# Mutating a nanobody against a DUF465 protein

The target is a DUF465 domain-containing protein from a Nitrospirota bacterium.

Target sequence: MNIDDDPELINYVRGVDEEYRKIERLHHKLDEYLKKMEGRYLTPDEEVQKKNMQKDKLIKKDRMMQILRDYKVKMKSE

Starting nanobody, numbered sequentially along its chain: QVQLVESGGGLVQAGGSLRLSCAASGSIFSKSISGWYRQAPGKQRELVAAIASNDKIGYADSVKGRFTLSRDNAKNTVYLQMNSLKPEDTAVYYCNVLRDRSYWGQGTQVTVSS

All structures and changes in binding here come from computation, not experiment.

## Mutant 1

Q: What does I33L/G58A do to the starting design, our first reference? In CDR1, I33 rests against target Y12 and M75; in CDR2, G58 grazes target Y12, G15 and V16.

A: Computed binding goes up, and this mutant becomes the reference. L33 adds target L9 to its contacts, while A58 settles against target Y12 and G15. Either mutation may improve the nonpolar fit around that tyrosine.

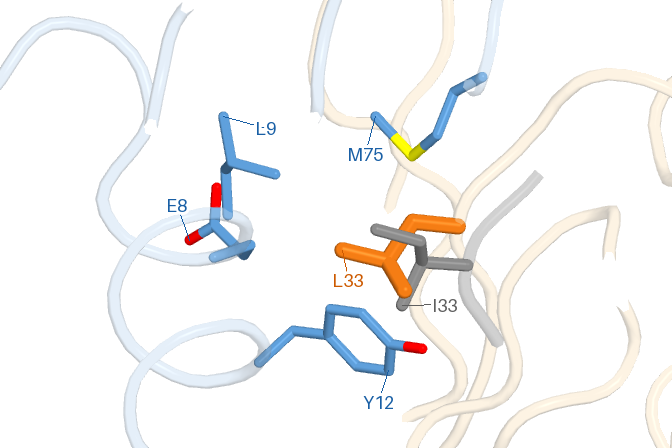
I33L beside target E8, L9, Y12 and M75, with the old side chain gray, the new one orange and target residues blue. Each close-up shows one of several predicted models, with close polar atoms joined by dashes; some don't hold up in repeat predictions, and the text doesn't count them.

## Mutant 2

Q: The backbone of CDR2 residue N54 hydrogen-bonds to target E78, and CDR3 residue N96 brushes target E8. How does N54Y/N96D fare?

A: It scores below the reference and is dropped. The nanobody sits differently: Y54 has no lasting contact, and D96 forms salt bridges with target K51 and K55. The new negative charge may draw the binder into a less favorable position.

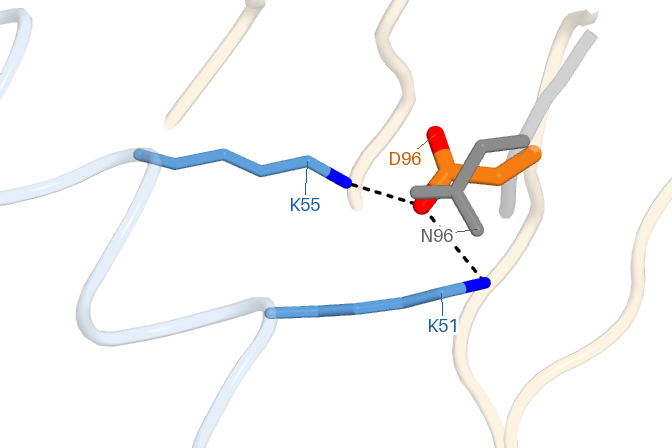
N96D near target K51 and K55, with the old binder superimposed on the new pose.

## Mutant 3

Q: What follows from A58V/S102N? Binder A58 lies against target Y12 and G15, and S102 in CDR3 hydrogen-bonds to target E8.

A: Computed binding goes down sharply, and no reliable complex emerges. Valine branches close to the backbone and may crowd the target helix, though losing the serine's bond could also matter.

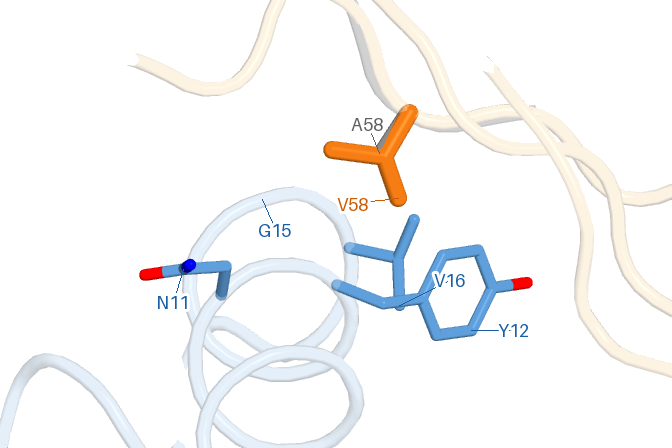
A58V superimposed on the reference pose, near target N11, Y12, G15 and V16.

## Mutant 4

Q: Binder L33 contacts target L9, Y12 and M75, while I57 in CDR2 skims target Y12 and V16. What is the effect of L33F/I57L?

A: The mutant scores far below the reference and cannot be placed with confidence. A rigid ring may not fit where leucine does, but its effect cannot be separated from that of I57L.

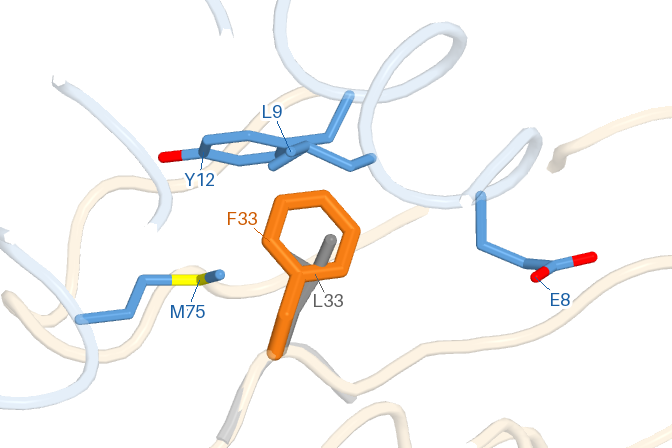
L33F overlaid on the reference pose, among target E8, L9, Y12 and M75.

## Mutant 5

Q: How does A58I/L98Y compare? Binder A58 meets target Y12 and G15, and L98 in CDR3 leans on target E8 and L9.

A: It scores far below the reference, with no dependable binding geometry. Isoleucine branches like valine, so crowding at position 58 is again plausible, although this pair alone cannot assign the cause.

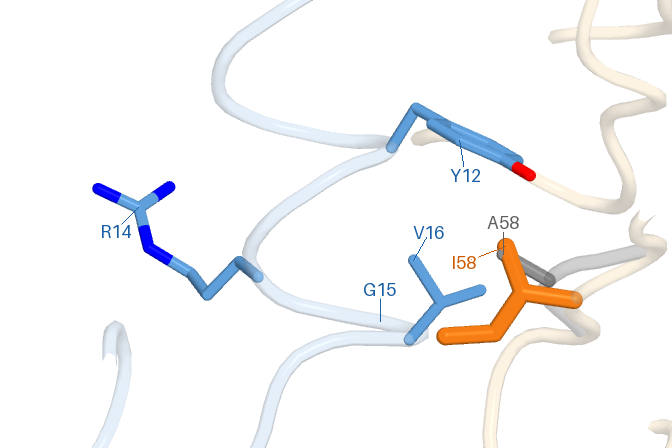
A58I overlaid on the reference pose, near target Y12, R14, G15 and V16.

## Mutant 6

Q: Binder L33 sits against target L9, Y12 and M75, and S53 in CDR2 hydrogen-bonds to target E78. What happens with L33R/S53V?

A: Computed binding falls steeply, leaving the pose uncertain. Arginine would bring charge to a nonpolar patch, and valine has no hydroxyl to offer the glutamate. Either could be costly.

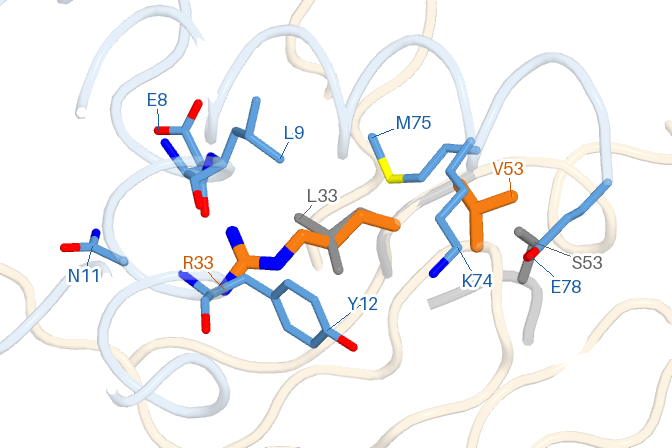
L33R/S53V overlaid on the reference pose, with target E8, L9, N11, Y12, K74, M75 and E78.

## Mutant 7

Q: What does L33G/L98I do? Both binder leucines touch target L9, with L33 also reaching target Y12 and M75, and L98 target E8.

A: The mutant scores far below the reference and yields no trustworthy pose. Glycine removes a hydrophobic side chain and may loosen CDR1; the altered branching at 98 could add to the loss.

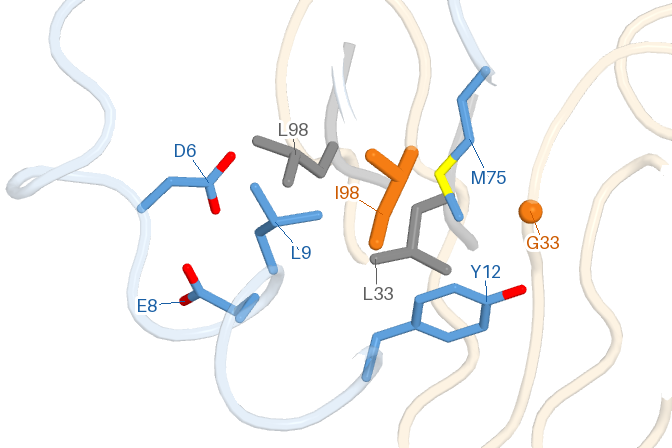
L33G/L98I beside target D6, E8, L9, Y12 and M75.

## Mutant 8

Q: In CDR2, K56 touches target V16 and hydrogen-bonds through its backbone to target Y12. Binder L98 contacts target E8 and L9. How does K56I/L98Y fare?

A: It scores above the reference and replaces it. I56 keeps the backbone bond. Y98 hydrogen-bonds to target D6 and K72 and lies against D6, E8, L9 and M75. A ring with a polar tip plausibly suits this partly nonpolar, partly charged surface, though K56I may contribute. Since Y98 is accommodated here, A58I becomes the likelier culprit in mutant 5.

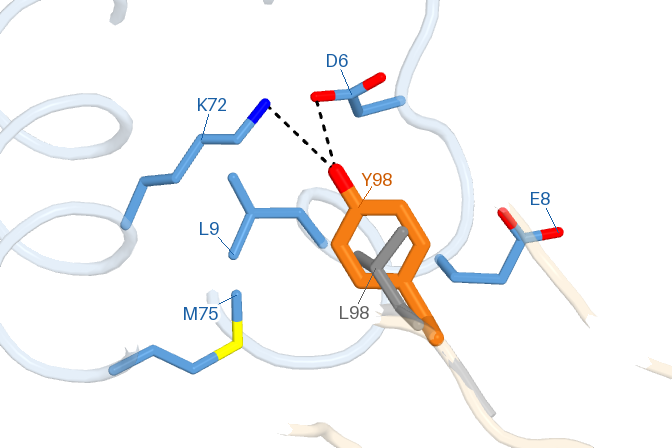
L98Y among target D6, E8, L9, K72 and M75.

## Mutant 9

Q: What comes of A52S/D100Q? In CDR2, A52 rests on target Y12, whereas D100 in CDR3 has no stable target contact.

A: Computed binding goes far down, and the complex is not confidently modelled. A hydroxyl may be unwelcome in the packing beside target Y12, or D100 may help shape its loop. No contacts are available to settle this.

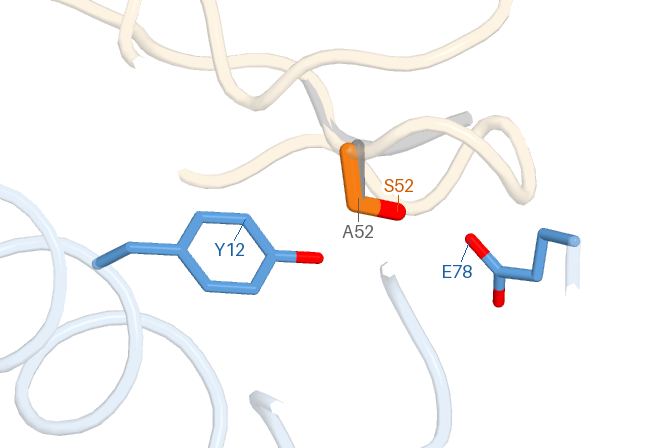
A52S superimposed on the reference pose, near target Y12 and E78.

## Mutant 10

Q: Binder I57 grazes target Y12 and V16. Binder Y98 bonds to target D6 and K72 and also touches E8, L9 and M75. What does I57L/Y98F do?

A: It scores far below the reference. F98 still touches target D6 and E8, but loses the hydrogen bonds and the L9 and M75 contacts. L57 only brushes target V16. The reduced contact at 98 may matter, but I57L also appears in mutant 4 and remains suspect.

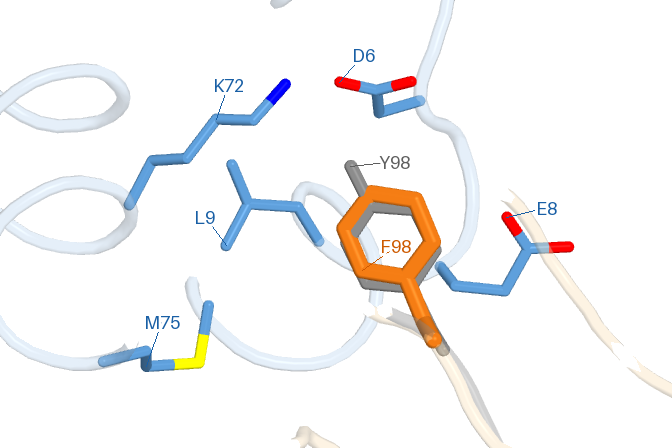
Y98F beside target D6, E8, L9, K72 and M75.

## Mutant 11

Q: How does N54F/D55G, in CDR2, compare? Binder N54 touches target E78 and bonds to it through the backbone; D55 makes no persistent contact.

A: Computed binding goes up, and both mutations carry forward. F54 lies against target Y12, Y71, K74, M75 and E78, and binder S53 gains a hydrogen bond to the target M75 backbone. The ring probably helps by bridging the target's helices, and the flexible glycine may let it get there.

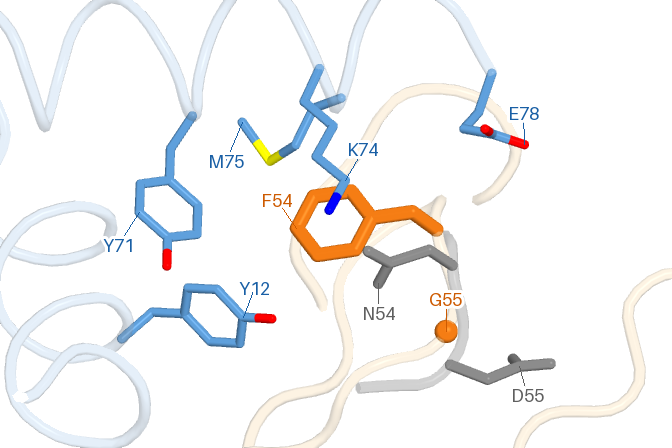
N54F/D55G with target Y12, Y71, K74, M75 and E78.

## Mutant 12

Q: Binder L33 now contacts only target Y12, while I56 bonds through its backbone to that tyrosine and touches target V16. What about L33Y/I56V?

A: The mutant scores below the reference. Y33 reaches target L9, Y12 and M75 and hydrogen-bonds to the Y71 backbone. V56 keeps its backbone bond but loses target V16. That loss, or the cost of fitting a ring at 33, may outweigh the added contacts.

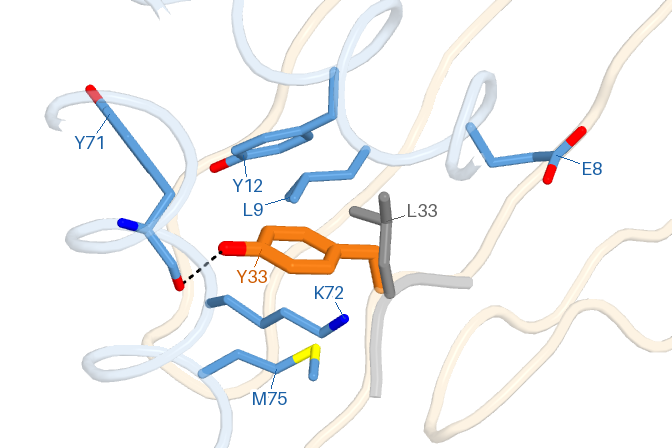
L33Y among target E8, L9, Y12, Y71, K72 and M75.

## Mutant 13

Q: What does A58H/Y98L do? Binder A58 meets target Y12 and G15; Y98 bonds to target D6 and also covers E8, L9 and M75.

A: Computed binding is essentially unchanged, so the reference stays. H58 adds target V16 and a hydrogen bond to the G15 backbone, while L98 gives up the target D6 bond and M75 contact. Elsewhere, binder L33 gains target L9 and binder I56 loses target V16. Gains and losses may cancel, and size alone evidently does not limit position 58.

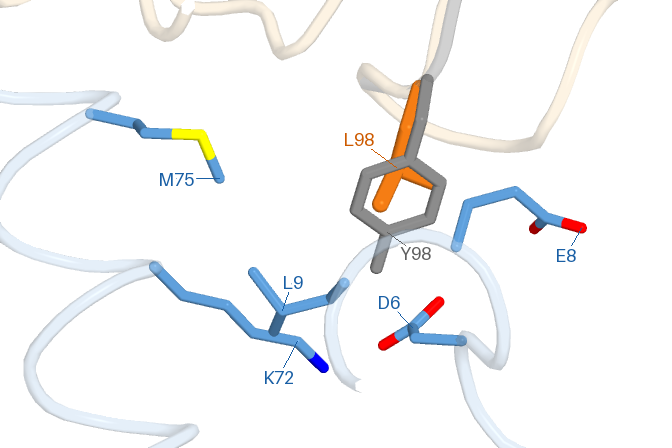
Y98L beside target D6, E8, L9, K72 and M75.

## Mutant 14

Q: Binder F54 spans target Y12, Y71, K74, M75 and E78, and Y98 spans target D6, E8, L9 and M75. How does F54I/Y98H fare?

A: Computed binding goes down. I54 merely grazes target K74. H98 retains the bond to target D6 and contact with E8, but loses L9 and M75. The smaller side chains probably leave nonpolar target surface uncovered.

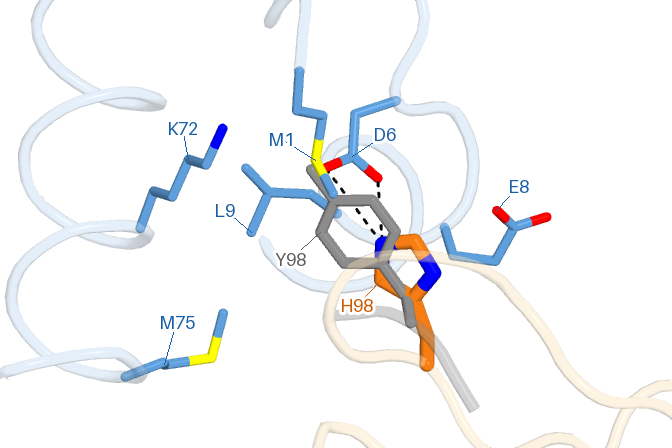
Y98H with target M1, D6, E8, L9, K72 and M75.

## Mutant 15

Q: What follows from L33F/I57F? Binder L33 rests on target Y12, and I57 lightly contacts target Y12 and V16.

A: The mutant scores far below the reference, without a reliable pose. As in mutant 4, a ring at 33 may crowd the interface, but again position 57 changes alongside it.

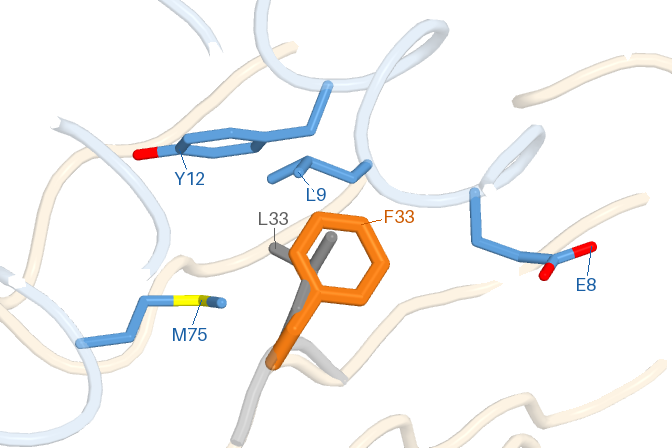
L33F superimposed on the reference pose, near target E8, L9, Y12 and M75.

## Mutant 16

Q: Binder L33 touches target Y12, and I56 pairs a backbone bond to that residue with contact to target V16. What does L33I/I56M do?

A: It scores about level with the reference, which is kept. I33 touches target Y12 and M75, and M56 preserves both interactions. These positions seem to tolerate similarly sized hydrophobic side chains.

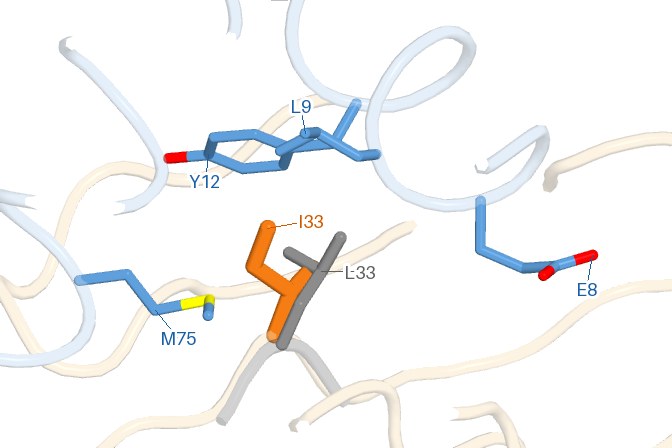
L33I among target E8, L9, Y12 and M75.

## Mutant 17

Q: How does F54I/Y98R compare? Binder F54 links target Y12 to the region around M75, and Y98 bonds to target D6 while touching E8, L9 and M75.

A: Computed binding drops steeply. R98 forms salt bridges with target D6 and E8 but loses L9 and M75, and I54 only skims target K74 and E78. Binder L33 gains target E8 and M75, while framework Y37 loses target E8 and I56 loses target V16. With F54I shared by mutant 14, arginine appears less suitable than histidine at 98, perhaps because its charge pairing disturbs nearby packing.

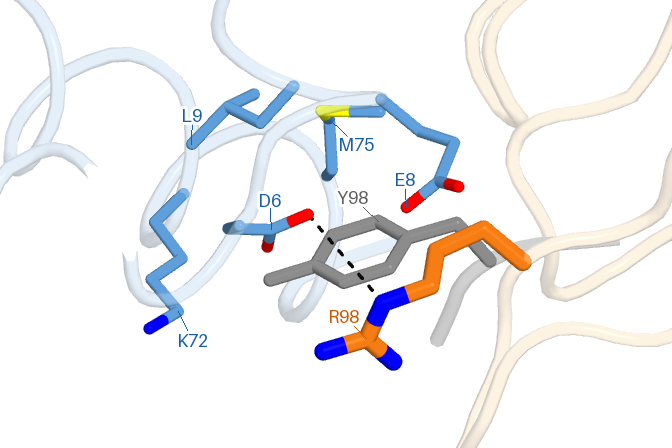
Y98R beside target D6, E8, L9, K72 and M75.

## What the predictions favor

The best design is mutant 11, carrying I33L/N54F/D55G/K56I/G58A/L98Y. It scores far above the start, and its interface is predicted with moderate confidence.

Final sequence: QVQLVESGGGLVQAGGSLRLSCAASGSIFSKSLSGWYRQAPGKQRELVAAIASFGIIAYADSVKGRFTLSRDNAKNTVYLQMNSLKPEDTAVYYCNVYRDRSYWGQGTQVTVSS

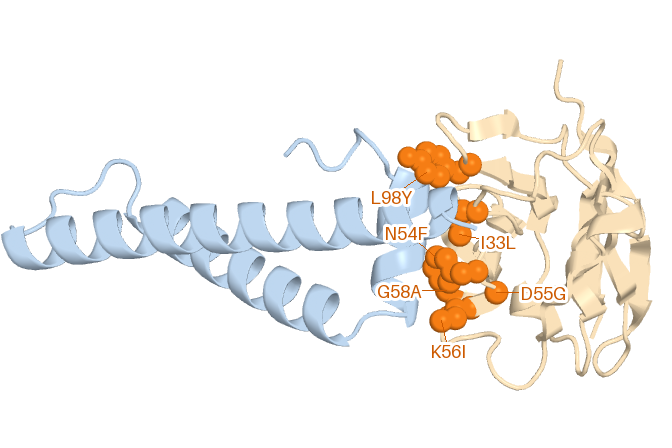
The final complex, with the target pale blue, the binder pale orange and side chains that differ from the start as orange spheres.

The predictions favor a binder that covers target L9, Y12 and M75 and hydrogen-bonds to the polar residues nearby. On the binder, that suggests phenylalanine at 54, beside glycine at 55, to bridge the helices, and tyrosine at 98 to combine packing with a bond to target D6. Leucine at 98 does about as well when paired with histidine at 58. Position 33 suits leucine or isoleucine, 56 isoleucine or methionine, and 52 and 58 alanine.

Binder S53 bonds to the target M75 backbone and S102 to target E8. Framework Y37, L47 and W104, never varied here, complete the interface around target E8 and N11.

The predictions disfavor rings, arginine or glycine at 33, valine or isoleucine at 58, isoleucine at 54, and replacements for A52, S53, I57 or S102. At 98, mutants carrying arginine, histidine, phenylalanine or isoleucine all score lower. Each warning rests on paired mutations, so individual blame is tentative, but added salt bridges or contacts do not by themselves ensure better computed binding.